# Designing a minibinder against a Myroides TonB C-terminal domain-containing protein

The target is a TonB C-terminal domain-containing protein from Myroides.

Target sequence: MNTKFFTLVALLLVASFSYAQDKTVIPKHTPKPATVCARSNIDTLEFTHNKEFRPAQCRIEAHQLSVALTKHFYQAFPERALKDDINVVFELQIEADGTVSSVSILRSQLKSEENDKLRELVSTVTSDNWIPASYKGNKISSSHTLPVILLAKVNDI

Starting minibinder: SEEELEEKVKEALERIEDPIVYSDGDDYIRIQSPDGRYFVIVFRDLNGKYRLMIRSGGLAIVPPIEISEDLARRLLEILREYAESQ

Backbone model:
Amino acid sequence: MNTKFFTLVALLLVASFSYAQDKTVIPKHTPKPATVCARSNIDTLEFTHNKEFRPAQCRIEAHQLSVALTKHFYQAFPERALKDDINVVFELQIEADGTVSSVSILRSQLKSEENDKLRELVSTVTSDNWIPASYKGNKISSSHTLPVILLAKVNDI
Amino acid sequence: SEEELEEKVKEALERIEDPIVYSDGDDYIRIQSPDGRYFVIVFRDLNGKYRLMIRSGGLAIVPPIEISEDLARRLLEILREYAESQ
């Protein structure tokens, strides 16, 4: 085994260890705001039945969001022709002021680079269209699950 | 309770007219109205956790919650049987 191969293997092992630590080693803080009375990170069903809690809401209707995201997706990937409608589920952090501070993928039928672009697109398209969650009339940060359908591109009938 | 969630799924499916079924493998099923305002979705996320969500006309009847694997398997079967009956 030559020296270059051993050095490469050692670097890969270090990189693998770093990747295994990604959840614990975030370069910048991505805080989930601690709220004294809110249970936004425990049992959302109980919060939904609590009259004092309102989850975050997007002002864009589901079909309109699908159309907008699909349009921007094809603008970013003009060679891509989806044969079937594609399911993607996002998780967004919606801050108390309605801004989107982070987006992650919970599930997707797309490739990594396409998902990277979609995270950016969903933030951009929904910008200024979030009603933040509230508890006892006070706006709070929350995580929001957003399932989306990207529409297939049919060239002809 | 899990029985309550199962009943909410069955009730939501009865309210969906002209249903559209989306599926991916055996651990993602979404059944929705054509306009997407009414839907039931059960799926396994990338971390292996099962989630349920139910929307009705823009209202979250069941917000996106984590459910047990046993409940998820039963709900996925209910959604599959519903889809096959359409």
């Amino acid at each position: 085994m030559n020296t270059k191969f051993f050095t490469l293997v050692a670097l890969l092992l270090v990189a693998s260890f770093s990747y295994a630590q990604d959840k614990t080693v975030i370069p910048k803080h991505t805080p989930k705001p601690a709220t004294v009375c809110a249970r936004s990170n425990i049992d959302t069903l109980e919060f939904t039945h609590n009259k004092e809690f309102r989850p975050a809401q997007c002002r864009i209707e589901a079909h309109q969001l699908s159309v907008a995201l699909t349009k921007h997706f094809y603008q970013a990937f003009p060679e891509r022709a989806l044969k079937d409608d594609i399911n993607v589920v996002f998780e967004l952090q919606i801050e108390a002021d309605g801004t989107v501070s982070s987006v992650s993928i919970l599930r997707s039928q797309l490739k990594s680079e396409e998902n990277d672009k979609l995270r950016e697109l969903v933030s951009t398209v929904t910008s200024d269209n979030w009603i933040p969650a509230s508890y006892k009339g006070n706006k709070i940060s929350s995580s929001h699950t957003l399932p989306v359908i990207l529409l297939a591109k049919v060239n002809d009938i | 309770s899990e029985e309550e969630l199962e009943e909410k799924v069955k009730e939501a499916l009865e309210r969906i007219e002209d249903p559209i079924v989306y599926s991916d493998g055996d651990d993602y099923i979404r059944i929705q109205s054509p306009d997407g305002r009414y839907f039931v979705i059960v799926f396994r996320d990338l971390n292996g956790k099962y989630r349920l969500m139910i929307r009705s006309g823009g209202l979250a009847i069941v917000p996106p919650i984590e459910i047990s694997e046993d409940l998820a398997r039963r709900l996925l079967e209910i959604l599959r049987e519903y889809a096959e009956s359409q």

Every structure and binding effect described here is computed rather than measured.

## The binder loops around target R107 and H63

The first mutant combines D27→E, D35→Y and A60→T. Binder D27 makes a salt bridge and a backbone hydrogen bond with target R107, while D35 only grazes target A62 and H63, and A60 grazes target T48. From the prediction, it seems to bind about as strongly as the starting design, which remains the template, the best design so far. In a shifted pose, Y35 packs against target H63, but E27 hardly reaches R107. A gain and a loss may be cancelling.

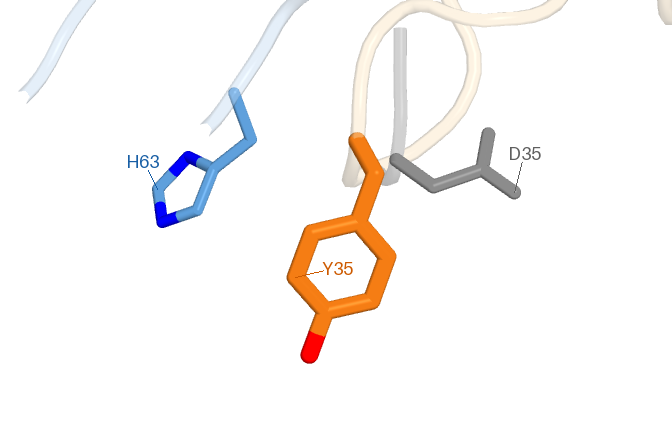
D35→Y beside target H63, with the old side chain in gray, the new one in orange and target residues in blue. Dashes in these pictures mark polar contacts in a single prediction; the text goes by what most predictions agree on, which may be fewer bonds.

Next come S23→G, D24→A and M53→Y. Binder S23 brushes target N87, M53 rests on target P147, and D24 forms a salt bridge with target R107 and hydrogen bonds with R107 and Q109. The predicted result is a severe impairment, with no reliable pose. Alanine cannot pair with arginine, and glycine may loosen the loop, but the substitutions cannot be judged separately.

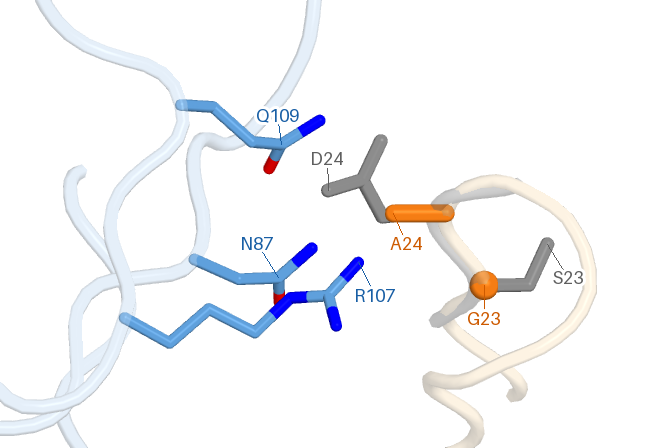
D24→A and S23→G on the template's pose, near target N87, R107 and Q109.

D24→N and Y28→R alter that same aspartate and a strand tyrosine, which hydrogen bonds to target N87 and lies against N87 and R107. All told, this mutant is expected to bind far more weakly, and it finds no convincing placement. Removing a negative charge and adding a positive one beside target R107 plausibly turns attraction into repulsion.

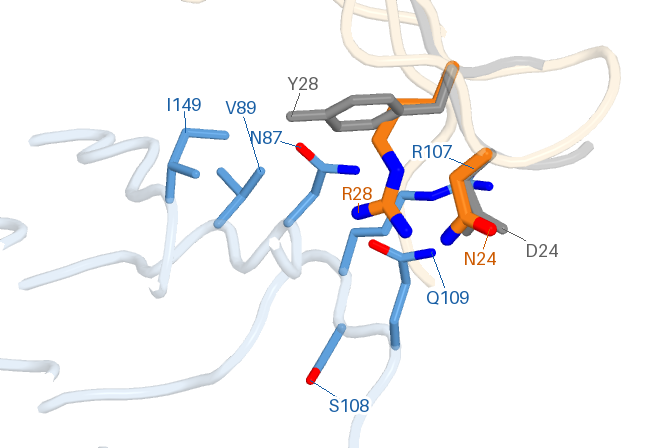
Y28→R and D24→N on the template's pose, near target N87, V89, R107 and Q109.

## Across the target's strands

Y22→F, Y28→I and P64→A are tried together. Binder Y22 hydrogen bonds to target D85 and packs on D85 and I149, Y28 covers target N87 and R107, and P64 sits against target T145. The computed effect is strongly unfavorable, and the pose is unresolved. Both tyrosine hydroxyls disappear along with a proline's stiffness, and any of these losses could matter.

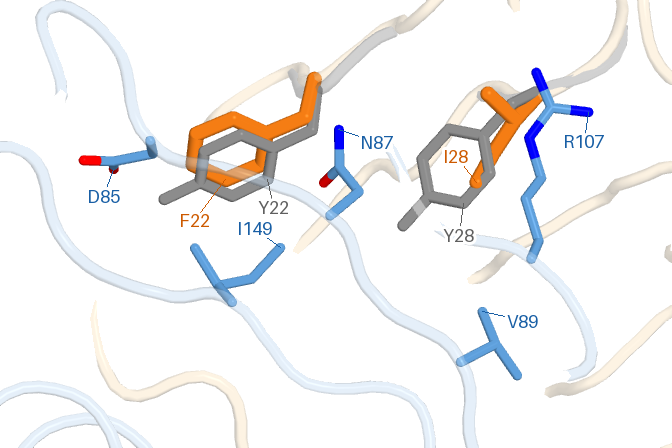
Y22→F and Y28→I on the template's pose, near target D85, N87, R107 and I149.

The following mutant carries R30→E, R37→F and I65→K. Binder R30 leans on target I149, R37 makes a salt bridge with target E61, and I65 has no stable partner. These substitutions yield a looser predicted binder. E30 only skims target N87 and P147, and neither F37 nor K65 holds a contact. As the pose moves, binder Y22 stops packing on target D85, and binder D45 and R51 on target L106. The cost probably reflects both the missing salt bridge and this poorer fit.

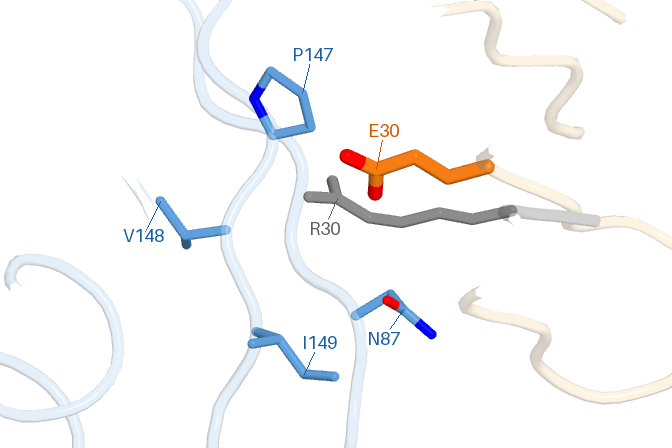
R30→E with target N87, P147, V148 and I149.

With D27→Y, Y28→N and N47→W, the binder changes two neighbors of target R107 and a loop asparagine with no lasting contact. The modelled mutant seems to bind far less strongly than the template and has no dependable pose. Tyrosine cannot replace the salt bridge of D27, so weaker pairing with R107 is one possible cause.

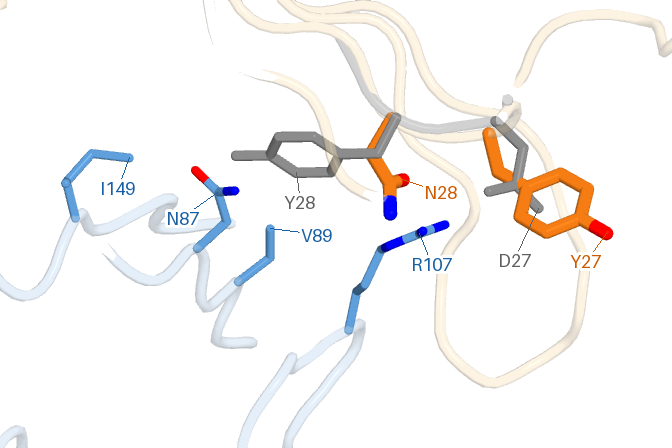
Y28→N and D27→Y on the template's pose, near target N87, V89, R107 and I149.

## The binder's acidic loop and position 63

D24→N, D27→P and P63→L replace both aspartates paired with target R107, plus a proline that packs on target T44. A large impairment is predicted. In the shifted complex, N24 barely reaches target N87 and Q109, P27 only grazes R107, and binder R51 no longer packs on target L106. Since L63 still rests on T44, the lost salt bridges are the likelier explanation. Asparagine has nearly the shape of aspartate but lacks its charge.

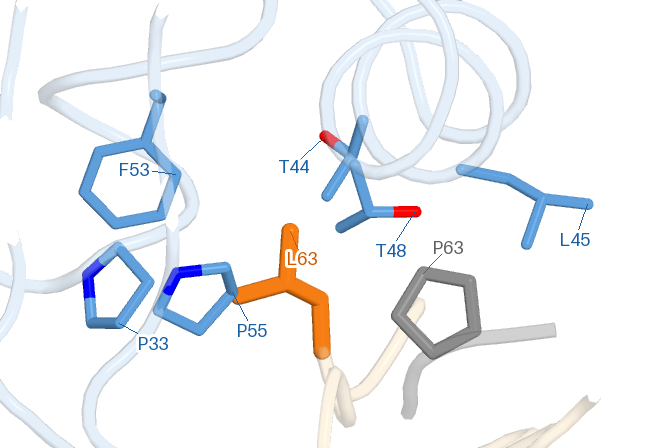
P63→L among target P33, T44, L45, T48, F53 and P55.

Another mutant joins Y22→T, D45→A and P63→R. The original residues contact target D85 and I149, target L106, and target T44, respectively. Overall, predicted binding is much weaker, and no pose can be trusted. Threonine and alanine may be too short to maintain the packing, although the bulky, charged R63 could also contribute.

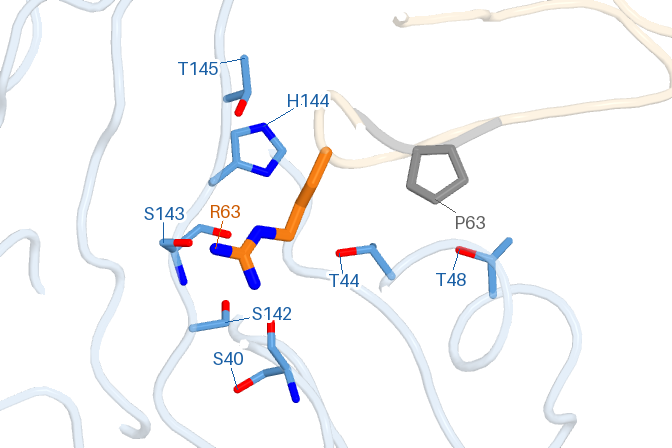
P63→R on the template's pose, near target T44, S143, H144 and T145.

R30→N and P63→Q exchange the arginine on target I149 and the proline on target T44 for neutral amides. The computed effect is favorable, and this mutant becomes the template. Q63 hydrogen bonds to target T145 and the backbone of S143, while N30 just touches target P147. The binder resettles, bringing its V62 onto target P55, while its R51 and M53 lose their packing on target L106 and P147. Glutamine offers hydrogen bonds that proline's side chain cannot, which may explain the gain, though N30 could share the credit.

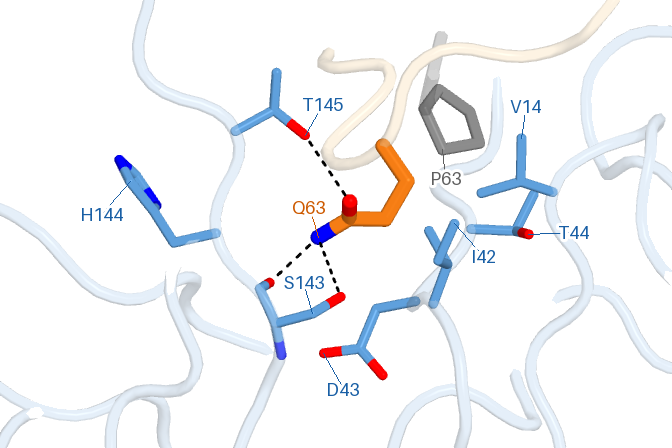
P63→Q near target T44, S143, H144 and T145.

## The flanks of the binder's sheet

On this template, Y22→F and L59→V alter a tyrosine that now packs only on target I149 and a leucine that skims target F47, T48 and H49. Together they give a much looser binder in the prediction. The pose shifts, with F22 still on I149 and V59 grazing target P55. These modest contact changes do not explain so large a drop.

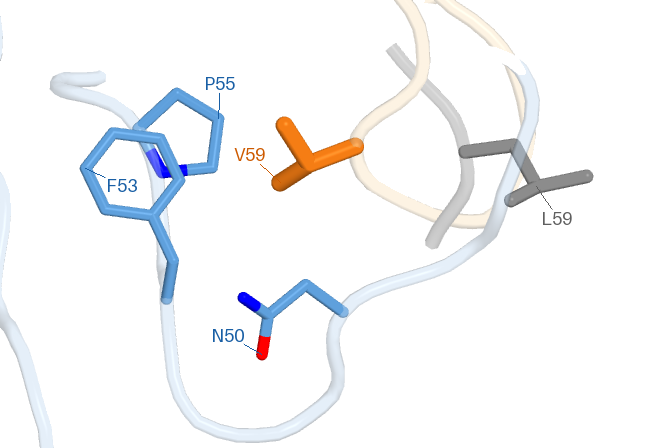
L59→V near target N50, F53 and P55.

L5→F, Y28→E and V62→A each change a packing residue: binder L5 now lies on target F47, Y28 on target N87 and R107, and V62 on target P55. The mutant appears, by computation, to bind far less strongly than the template, with no settled pose. Glutamate might seem a natural partner for R107, but it may pack poorly here or crowd the binder's own aspartates. The other substitutions could equally be responsible.

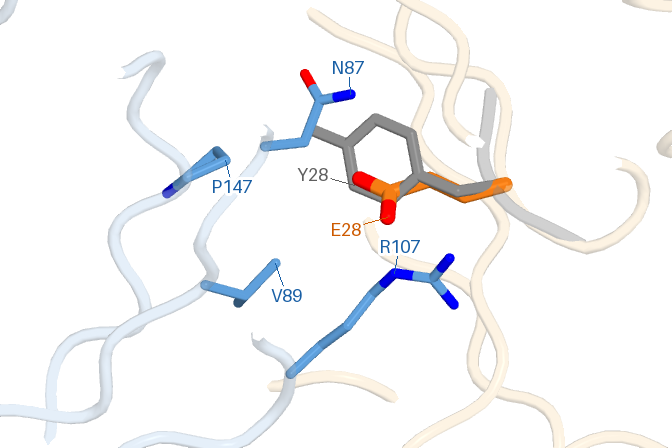
Y28→E on the template's pose, near target N87, V89, R107 and P147.

L59→V returns with I41→L and R44→E. Binder I41 only just reaches target V89 and P147, R44 makes a backbone hydrogen bond with target R107, and L59 skims target F47 to H49. The prediction is a probable wash, so the template stays. In a shifted pose, L41 packs on P147, V59 grazes T48, and E44 keeps the backbone bond, which needs no particular side chain. Tolerance of V59 here suggests that Y22→F drove the earlier drop, though the backgrounds differ.

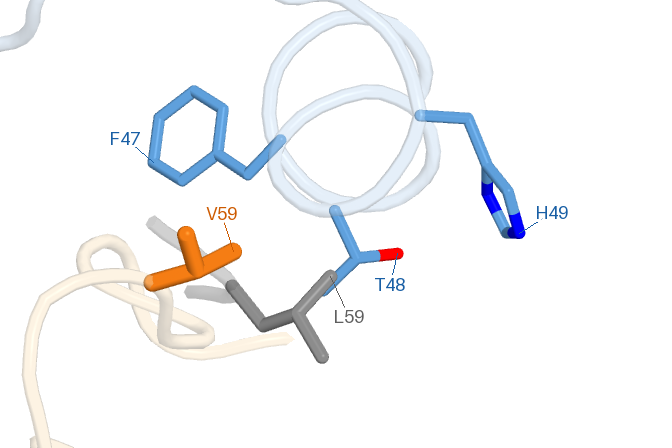
L59→V beside target F47, T48 and H49.

## The target strands bearing L106, T145 and N87

L46→D, M53→Y and I65→V come next. Binder L46 packs on target I105, L106 and R107 and pairs its backbone with that of L106. Binder M53 now rests on target T145, and I65 brushes target I26. All told, the mutant is predicted to bind more strongly, and it becomes the template.

D46 gives up I105 but keeps the other contacts and adds a hydrogen bond to the backbone of target S108. Y53 packs on T145 and hydrogen bonds to its backbone, and V65 settles against target N41 and T44. The shifted pose also pairs the backbones of binder D35 and target A62, while binder Q63 loses its hydrogen bonds and V62 leaves target P55. Polar side chains reaching exposed target backbone may underlie the gain, though none is tested alone. Y53 also featured in the much weaker S23→G, D24→A mutant, which casts more suspicion on those loop substitutions.

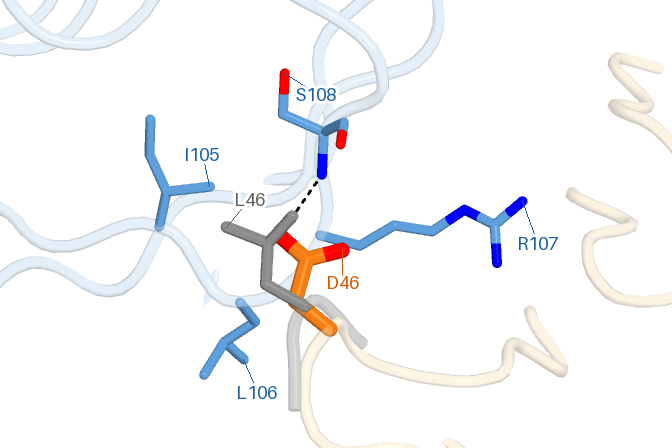
L46→D against target I105, L106, R107 and S108.

Y28→V, I41→L and R44→K change the ring lying on target N87 and R107, the isoleucine just touching target V89 and P147, and the arginine whose backbone bonds to R107. The modelled effect is favorable, and these substitutions join the template. V28 keeps the tyrosine's packing partners, L41 packs on P147, and K44 only grazes R107.

With the pose adjusted, binder Y22 gains a backbone hydrogen bond to target N87, and D24 packs on target I86 and bonds to the N87 backbone. Binder D27 loses its backbone bond to R107. The smaller valine may let the loop sit closer. L41 appeared earlier without a net gain, so it may not suffice by itself.

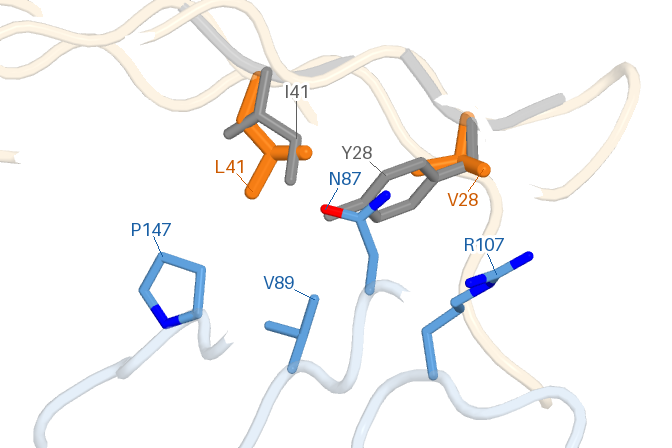
Y28→V and I41→L with target N87, V89, R107 and P147.

## Between target N87 and R107

D24→A, V28→I and L59→I are made on this template. Binder D24 now engages target I86, N87, R107 and Q109, V28 packs on N87 and R107, and L59 has no persistent contact. The result is a far looser predicted binder. A24 merely brushes R107 and Q109, and as the pose shifts, binder Y22 loses its bond to N87, although K44 gains a backbone bond to R107. Because I28 retains valine's contacts and I59 still has none, the missing carboxylate is the likeliest cause.

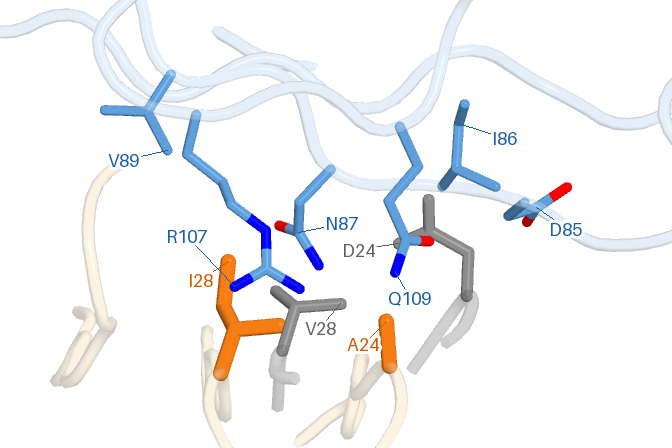
D24→A and V28→I among target I86, N87, R107 and Q109.

D24→H, D35→M and D46→W replace the aspartate linking target N87 and R107, one now only grazing target A62 and H63, and one seated on target L106 and R107. This mutant seems to bind far less strongly in the model, which offers no reliable pose. Histidine cannot reproduce the salt bridge, and tryptophan may be too large for its site.

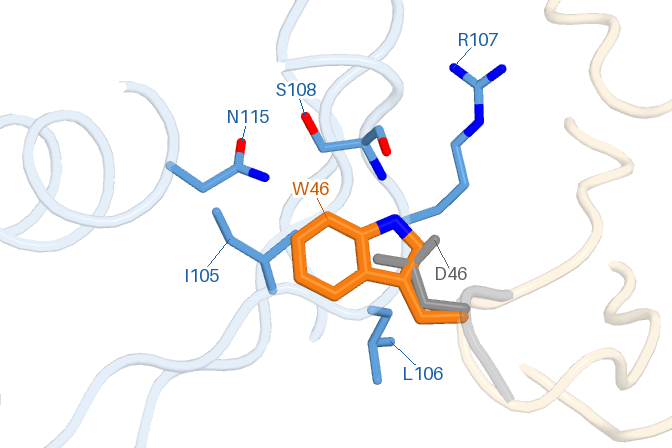
D46→W on the template's pose, near target I105, L106, R107 and S108.

D24→K, L41→I and P64→E change the aspartate paired with target R107 and the residues packing on target P147 and T145. The prediction is a severe impairment, with the binder's placement uncertain. Earlier templates tolerated I41, so suspicion falls on lysine facing the like-charged R107, or on the loss of P64.

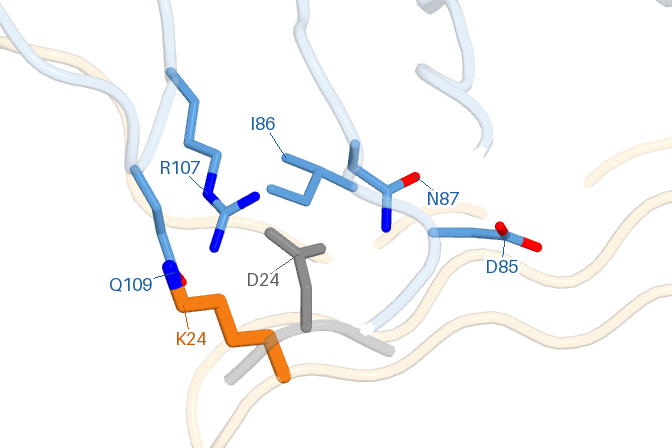
D24→K on the template's pose, near target D85, I86, N87, R107 and Q109.

D24→S, V28→E and F43→V alter three residues around target R107, including a phenylalanine that also packs on target V89 and L106. Taken together, they are expected to weaken binding greatly, and no credible pose emerges. E28 apparently cannot make up for the charge lost at position 24, and the smaller V43 probably leaves the hydrophobic patch poorly covered.

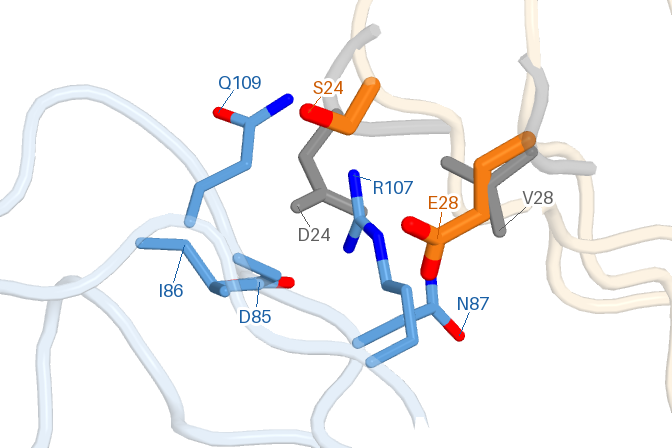
D24→S and V28→E on the template's pose, near target I86, N87, R107 and Q109.

## What the target asks of a binder

The best design carries Y28→V, R30→N, I41→L, R44→K, L46→D, M53→Y, P63→Q and I65→V. Its modelled interface is confident, and its predicted binding is far better than that of the starting design.

Final sequence: SEEELEEKVKEALERIEDPIVYSDGDDVINIQSPDGRYFVLVFKDDNGKYRLYIRSGGLAIVQPVEISEDLARRLLEILREYAESQ

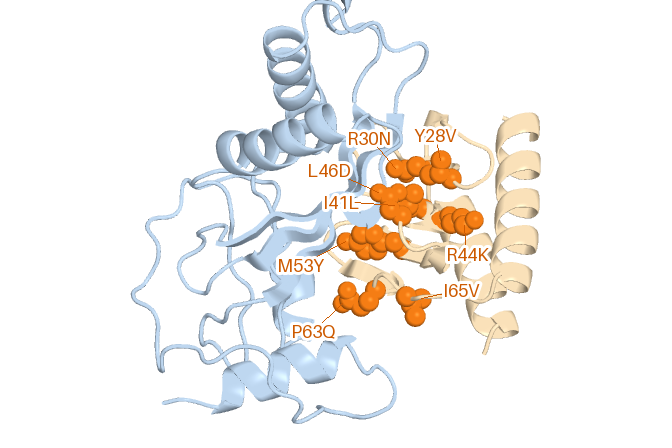
The final complex, with the target in pale blue, the binder in pale orange and side chains that differ from the start as orange spheres.

The predictions favor an acidic binder loop against target R107. Binder D24 forms a salt bridge there while also bonding to target N87 and Q109, and every mutant replacing it fares far worse, although always alongside other substitutions. Binder D27 adds its own salt bridge but appears more negotiable.

Around that loop, the models favor Y22 on target D85 and I149, a compact V28 on N87 and R107, and a neutral N30, which in the final pose hydrogen bonds to N87. Hydrophobic side chains cover the target's strands, with binder F43 on V89, L106 and R107, and F39 and L41 on P147. At the margins, binder D46 pairs backbones with target L106, Y53 supplies both packing and a hydrogen bond at target T145, and P64 rests on that threonine.

The predictions argue against neutral or positive residues at binder position 24 and against replacing Y22. More tentatively, since the substitutions come in groups, they also disfavor a charge at position 28, a small residue at 43 and a very bulky one at 46.